Side-chain swaps in a minibinder against a Listeria protein

The surface covered by the binder was a stretch of strands, loops and helices on a histidine kinase N-terminal domain-containing protein from Listeria monocytogenes. All structures and binding outcomes here were computed, and none was measured.

Target sequence: MTKTIREMCLRYTDLSEHDIDELIHTAQSLSVSAMYQDVDVFIDVYNKLTSEALVIHHTPPKTTKSLYKNKVVGETALRSNEPGVLRTLETGMNSNDLLAKTQENVLIRQKVYPIRNKQRVIAVLILENDISAEIKAHFEIDNEETAYRNVSTTLSAMSKLTDSITDQLDDAILI

Starting binder, 65 residues: RAEQYELPPNEAYERALREFRRALRRAGSREEAERANREFIRRARAAGLPDFPEWLGRILLEILA

In silico complex, binder last:
Amino acid sequence: MTKTIREMCLRYTDLSEHDIDELIHTAQSLSVSAMYQDVDVFIDVYNKLTSEALVIHHTPPKTTKSLYKNKVVGETALRSNEPGVLRTLETGMNSNDLLAKTQENVLIRQKVYPIRNKQRVIAVLILENDISAEIKAHFEIDNEETAYRNVSTTLSAMSKLTDSITDQLDDAILI
Amino acid sequence: RAEQYELPPNEAYERALREFRRALRRAGSREEAERANREFIRRARAAGLPDFPEWLGRILLEILA
Repeated sequence: MTKTIREMCLRYTDLSEHDIDELIHTAQSLSVSAMYQDVDVFIDVYNKLTSEALVIHHTPPKTTKSLYKNKVVGETALRSNEPGVLRTLETGMNSNDLLAKTQENVLIRQKVYPIRNKQRVIAVLILENDISAEIKAHFEIDNEETAYRNVSTTLSAMSKLTDSITDQLDDAILI
Repeated sequence: RAEQYELPPNEAYERALREFRRALRRAGSREEAERANREFIRRARAAGLPDFPEWLGRILLEILA
């Protein structure tokens, strides 16, 4: 049985009704947004009972197949497995350049941004990109030394771009 | 949902990765590619990434091979 965002937040979080309404609105807006069409997007909250992250929403990509075959909403994202998620939840600082594998063993870049209501972090927005093709392409260029530097530089460049987008999105541009 | 590894900038890791790519170009069999991958993982760990996960090395093998 799949629980709603409201049900999960009321049971497991200290979020106010306004905070919960904001997250429901954000989730609905992600479902229809032209942004993030080629990535899996998640919303997680802090679970006060476990001190781990709780996955409350997933918008699969619109232009490609989701990186996830099994439902993840309602499940725990463990601190031991996804420390970047908890770090952003607890500090409000973006977590960028995170290499990870999905539960289906796909290599991804995970980006984690705070969702704020009146400067309080109420949740995190998580973007996951399959980077297999990007890695393969960079290692097929003419200069092997340049290819190695380009992979590292690409991850850093994506982190900087992400920081700029997050600043714009803090004003509800997520929709 | 996922298992993260935070990969810091590390010249010795980059050197190990470069050598792994070269060994893959020269490998004439899957067995040779897998030996190169095990050596890559070993060298990454020795280069100051002692927690470098086997899964990352193996996924890179499948991408690059």

The binder began with Arg1 and a short strand, whose backbone bonded to target Asn81 and Lys101. Its first helix faced target Phe139, Glu144 and Tyr148, and its third lay across target Leu107 and Ile135. Each step made swaps in the parent, the best design up to that point.

Step 1 made the swap E3T, and the variant came out far behind in the prediction. Binder Glu3 had met target Lys101 through backbone bonding, side-chain contact and a salt bridge. With threonine, the model could not place the binder reliably. The short side chain may have offered too little to the long lysine.

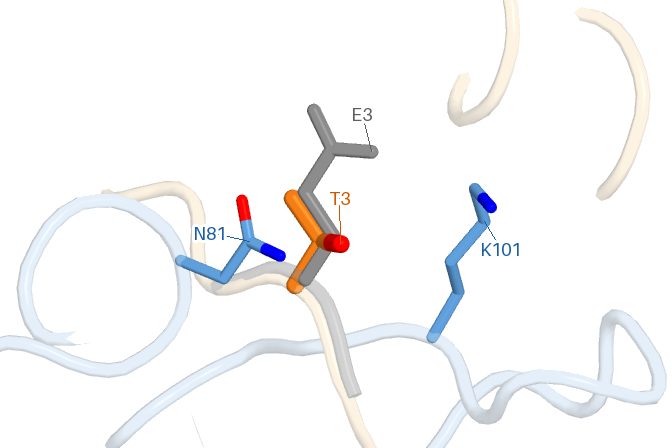
E3T beside target Asn81 and Lys101, with the old side chain gray, the new one orange and the target's residues blue, as in every close-up. Throughout, dashed lines are the polar contacts of just the one model drawn; some don't hold up in repeat predictions, and the text doesn't count them.

Step 2 combined E3I, E14D and P50R, giving a design more likely to bind, by the model. Binder Ile3 gave up the salt bridge but kept the backbone bond, resting against target Lys101 and Asn81. On the first helix, binder Asp14 touched target Tyr148 and hydrogen-bonded to Ser152, both of which the glutamate had only grazed. Binder position 50 stayed clear of the target. No swap could be credited alone, and all three passed into the new parent.

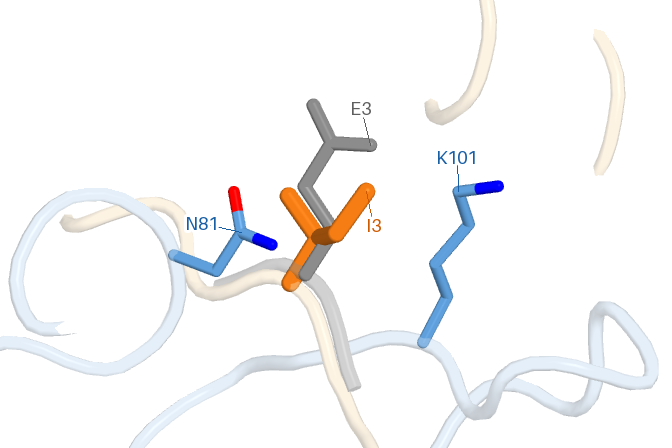
E3I with target Asn81 and Lys101.

In step 3, Q4E, E19D and L49N left the binder much less likely to bind, by the model. Binder Glu4 kept the glutamine's hydrogen bonds to the backbone of target Asn81 and Gly84, but traded contact with target Leu98 for Gln110 and Glu82, whose charge matched its own. Repulsion was possible, though the other swaps could have mattered without touching the target.

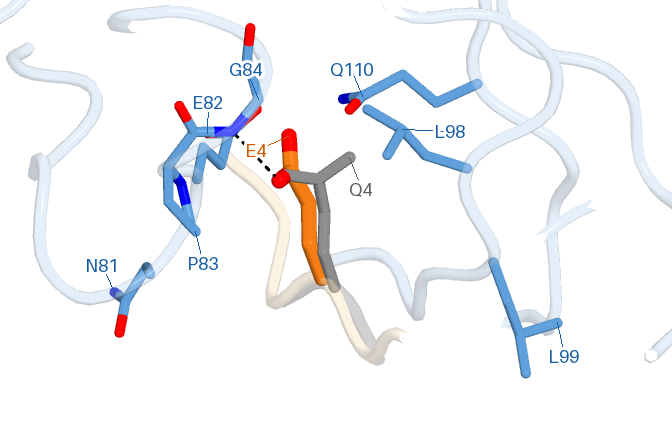
Q4E among target Asn81, Glu82, Pro83, Gly84 and Gln110.

Step 4 paired Q4E and L49N with A33K and came out behind in the prediction. Binder Glu4 sat as in step 3, and binder Lys33 and Asn49 were away from the interface. Both Q4E and L49N had now lost twice, always together. Replacing a loop leucine with a polar residue might have loosened the binder's own fold.

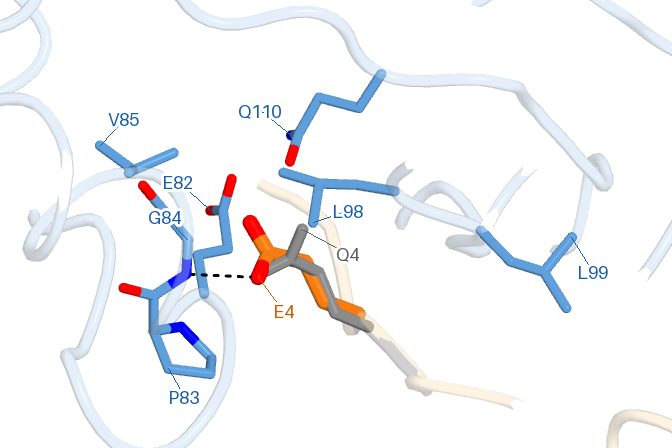
Q4E near target Glu82, Pro83, Gly84 and Leu98.

With R1N, P9H and I63L, step 5 fell far behind in the prediction. Binder Arg1 had formed salt bridges to target Asp44, Glu82 and Glu128 while lying against Phe42 and Tyr68. Neutral, short asparagine managed only a backbone bond to Glu82. Binder Leu63 lost the isoleucine's contacts with target Leu107 and Lys136, and binder His9 lost a faint touch. Leaving the acidic cluster without a positive partner was a plausible cost.

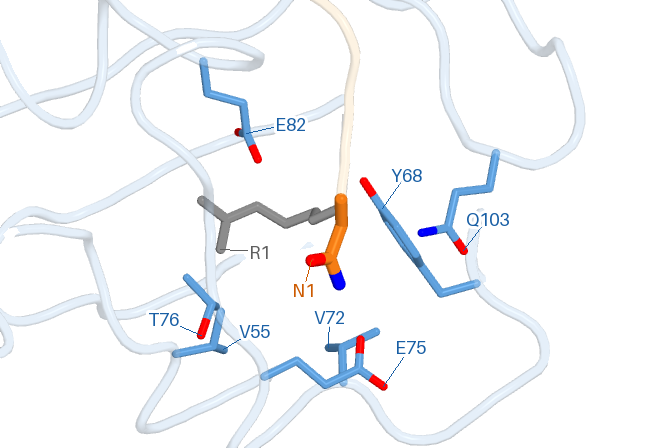
R1N with target Tyr68, Glu82 and Gln103.

Step 6 introduced Q4N, Y5S and L17K, and by the model binding became far less likely. In the parent, binder Gln4 had bonded to target Gly84, binder Tyr5 to the backbone of target Leu99, and binder Leu17 had rested on target Phe139, Val151 and Ser152. The variant had no dependable placement, so the damage could not be located.

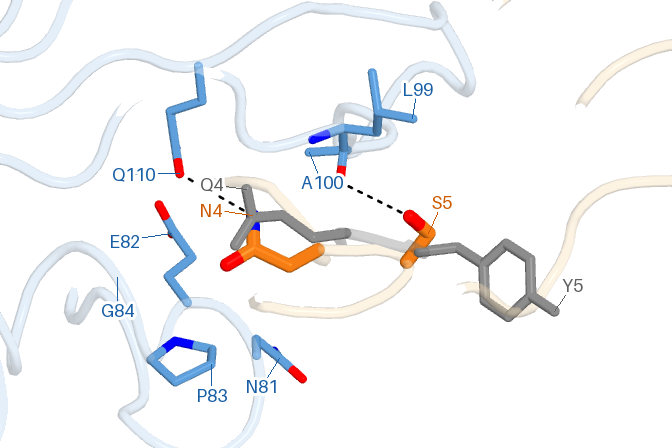
Q4N and Y5S near target Asn81, Gly84 and Leu99.

Step 7 brought Q4E together with P8Q and E54D and came out ahead in the prediction. Binder Glu4 again kept its bonds to target Asn81 and Gly84, close to the negative Glu82. Binder Gln8 merely brushed target Ser159, and binder Asp54 was off the interface. The contacts did not explain the gain, but glutamate was evidently tolerated, which shifted suspicion for steps 3 and 4 toward L49N. All three swaps joined the parent.

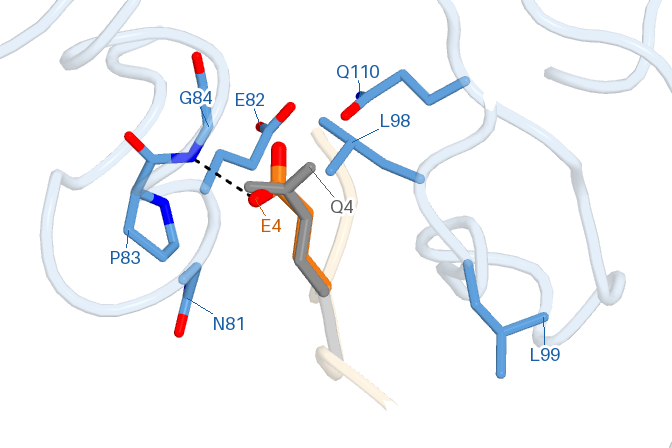
Q4E with target Asn81, Glu82, Pro83 and Gly84.

A2L, E4D and E6Y made up step 8, whose design was far less likely to bind, by the model. Its position on the target was uncertain. Binder Ala2 had fitted against target Glu82, binder Glu4 had reached target Gly84, and binder Glu6 had paired with target Arg87. Added bulk, shorter reach or lost charge could each have unsettled the strand.

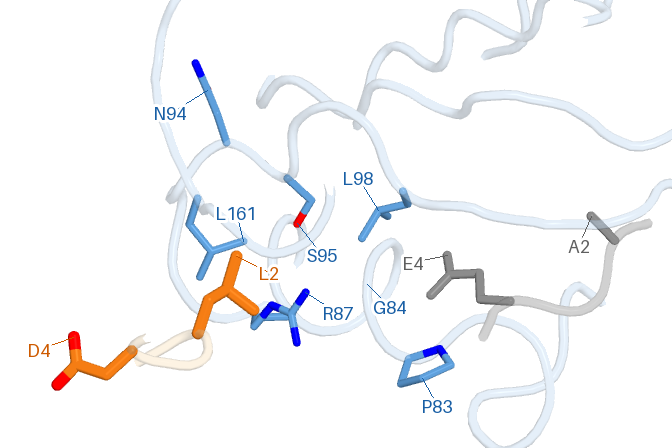
E4D and A2L near target Pro83, Gly84 and Arg87, with the variant laid onto the earlier design's pose.

Step 9 tried L7V, L17I and R25Q, and the prediction put it far behind. Binder Val7 touched target Leu99 in place of Leu155, and binder Ile17 lost the leucine's hold on target Phe139 and Val151. Binder Gln25 could not keep the salt bridge to target Glu144, and binder Arg22 lost its own as well. Even conservative-looking swaps thus came with a looser fit along the first helix.

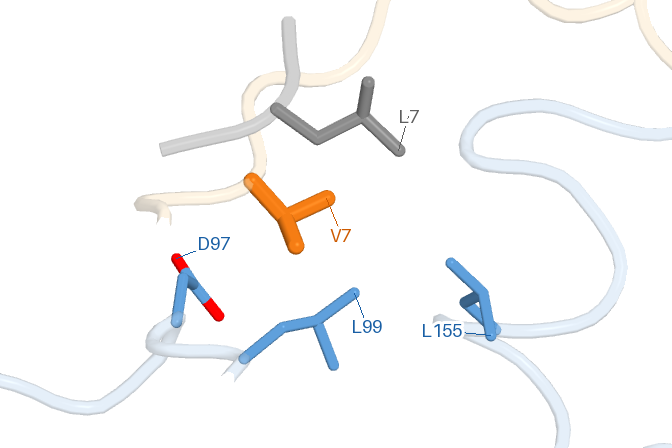
L7V with target Asp97, Leu99 and Leu155.

After A2S, I3D and D14E in step 10, the model rated binding much less likely. Binder Ser2 turned from target Glu82 to Lys101, and binder Asp3 formed a salt bridge with that lysine. However, the backbone bonds from binder Arg1 to target Gln103 and from binder Glu4 to target Asn81 disappeared, suggesting a shifted strand. Binder Glu14 also let go of target Tyr148 and Ser152.

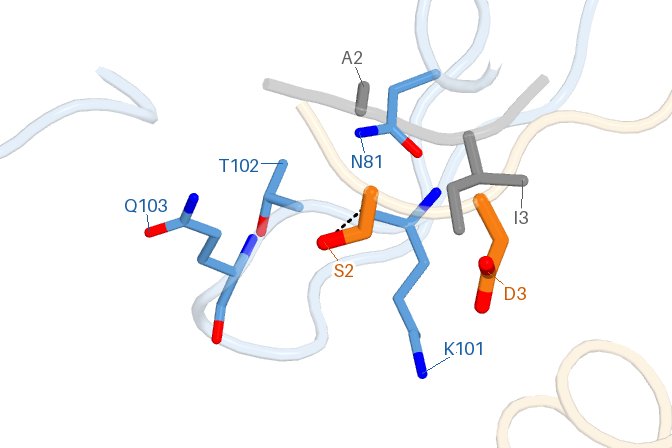
A2S and I3D near target Asn81, Lys101 and Gln103, with the old binder laid onto the new pose.

Step 11, with E4N, E11V and D14L, came out behind in the prediction. Binder Asn4 removed the like charge beside target Glu82 but lost the bond to Gly84, probably for lack of length. Binder Leu14 exchanged hydrogen bonds with target Tyr148 and Ser152 for contact with Leu174. Binder position 11 remained off the interface.

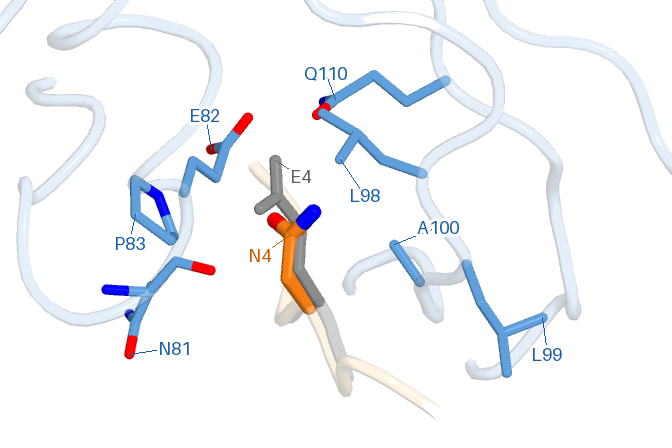
E4N beside target Asn81, Glu82 and Pro83.

Step 12 made the single swap R21M, and the design was more likely to bind, by the model. Binder Arg21 had hydrogen-bonded to the backbone of target Phe139 and Ile141. Methionine instead settled among target Phe139, Ala147, Tyr148 and Val151, while binder Arg25, a helical turn away, took over those bonds. A flexible, nonpolar chain apparently suited this greasy patch, even though binder Leu17 and Asp14 lost some contact. Met21 was carried forward.

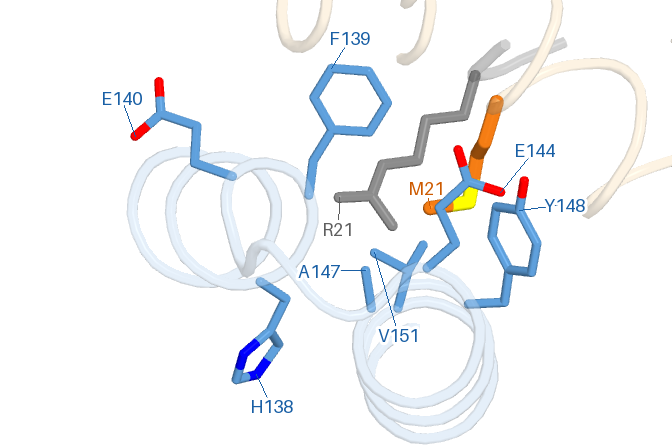
R21M among target Phe139, Ala147, Tyr148 and Val151.

Step 13 added R22M, R25F and L64F and landed far behind in the prediction. Binder Met22 lost the salt bridge to target Glu144. Binder Phe25 still touched target Phe139 and Glu144, but its ring could not donate the arginine's hydrogen bonds. Binder Phe64 met target Phe139, as leucine had. The rim of the greasy patch seemed to need polar partners.

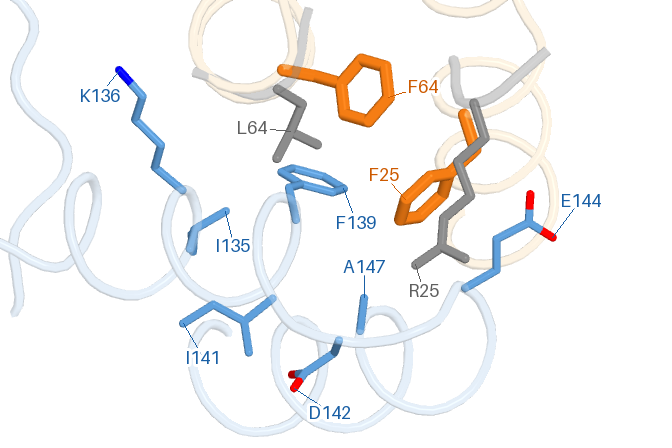
R25F and L64F around target Phe139, Ile141 and Glu144.

For step 14 the swaps were I3D, E4Q and D14R, and the result was much less likely to bind, by the model. Binder Asp3 gained a salt bridge to target Lys101 but lost the isoleucine's close fit against it and Asn81. Binder Gln4 added a hydrogen bond to target Gln110, and binder Arg14 made a backbone bond to target Tyr148. Meanwhile, binder Ile59 and Ile63 slipped from target Asn105 and Ile135. These mixed changes did not clearly explain so large a drop.

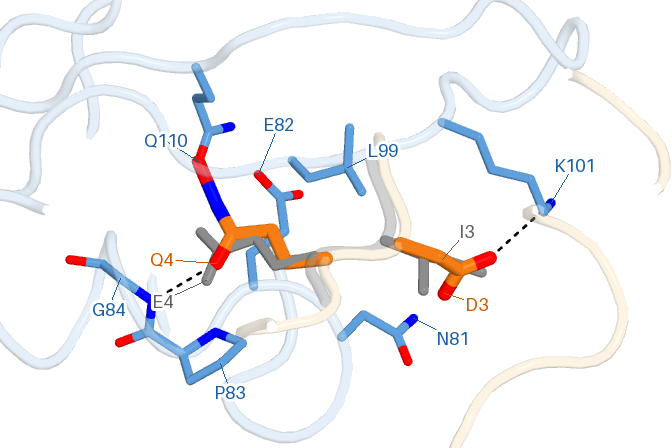
E4Q and I3D with target Asn81, Lys101 and Gln110.

Step 15 carried R1N, L24M and W55M and came out behind in the prediction. Binder Asn1 again formed no salt bridges and only skimmed the target. Binder Met24 gained firmer contact with target Phe139, and binder Met55 kept target Lys101 while trading Ala100 for Asn105. The missing arginine was the likeliest cause, though it was never tested alone.

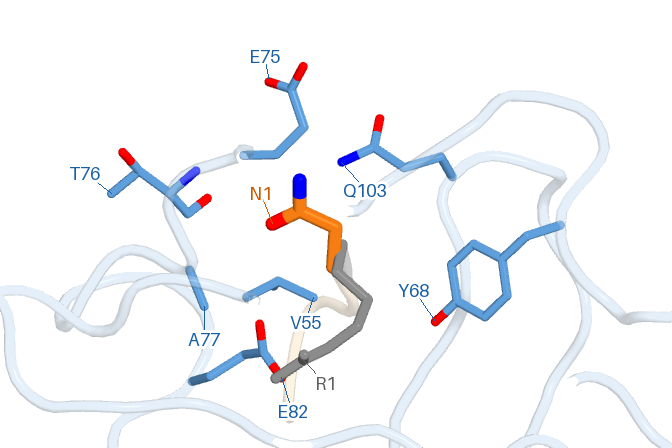
R1N near target Tyr68, Glu82 and Gln103.

E4Q, M21K and R22E, in step 16, made binding far less likely, by the model, which found no trustworthy arrangement for the pair. Glutamine had served at binder position 4 before, so the helix swaps were more suspect. Binder Lys21 would bring charge to the nonpolar patch, and binder Glu22 would repel its former partner, target Glu144.

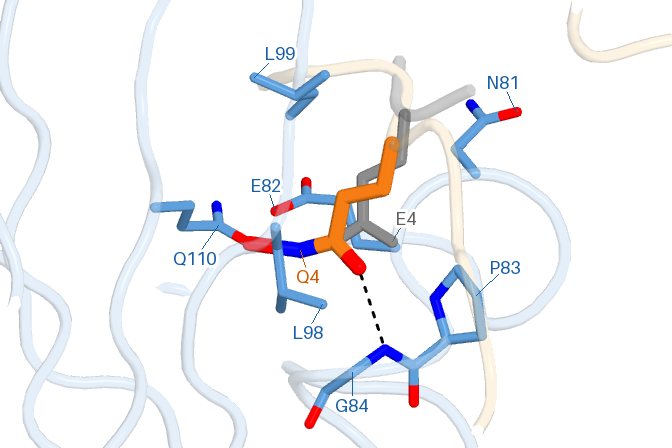
E4Q with target Asn81, Glu82, Gly84 and Gln110.

Step 17 tested L17K alone, and it came out behind in the prediction. Binder Leu17 had leaned on target Ser152, whereas lysine found no lasting partner. Binder Met21 also lost target Ala147, and binder Arg18 its salt bridge to target Glu145. The leucine may have helped seat the whole helix.

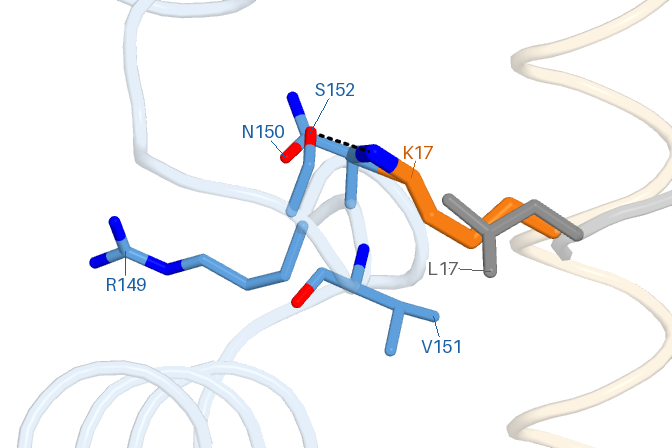
L17K beside target Val151 and Ser152.

Step 18 made the swap I3E and came out about level in the prediction. Binder Glu3 lost contact with target Asn81 but restored the salt bridge to Lys101, keeping the backbone bond. Either chemistry seemed to serve, which suggested that the gain in step 2 owed more to the other swaps. The parent kept Ile3.

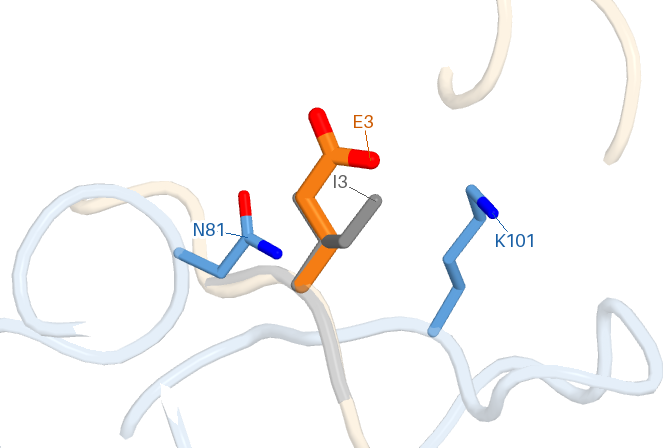
I3E with target Asn81 and Lys101.

The best design overall came from step 12 and carried E3I, Q4E, P8Q, E14D, R21M, P50R and E54D. Its interface was modelled with confidence, and it came out far ahead of the starting binder in the prediction.

Final binder: RAIEYELQPNEAYDRALREFMRALRRAGSREEAERANREFIRRARAAGLRDFPDWLGRILLEILA

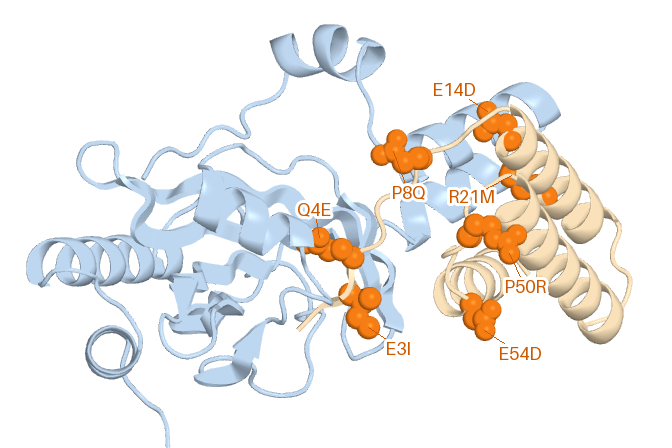
The whole final complex, with the target pale blue, the binder pale orange and the side chains that differ from the start as orange spheres.

The predictions favored a binder whose strand stayed bonded to the backbone of target Asn81, Leu99 and Lys101. Binder position 1 did best as arginine, facing target Asp44, Glu82 and Glu128. Position 3 accepted isoleucine or glutamate beside target Lys101, and position 4 accepted glutamine or glutamate, both long enough to reach target Gly84. On the first helix, the model preferred leucine at 17, methionine at 21 for the patch around target Phe139 and Tyr148, and arginines at 22 and 25 near target Glu144. The third helix supplied nonpolar cover through binder Trp55, Leu56, Ile59, Leu60, Ile63 and Leu64.

The clearest swaps to avoid, each tested alone, were to threonine at binder position 3 and lysine at 17. Evidence from combined swaps also argued against aspartate at 3, shorter side chains at 4, asparagine at 1 or 49, and removing the positive charges at 22 and 25.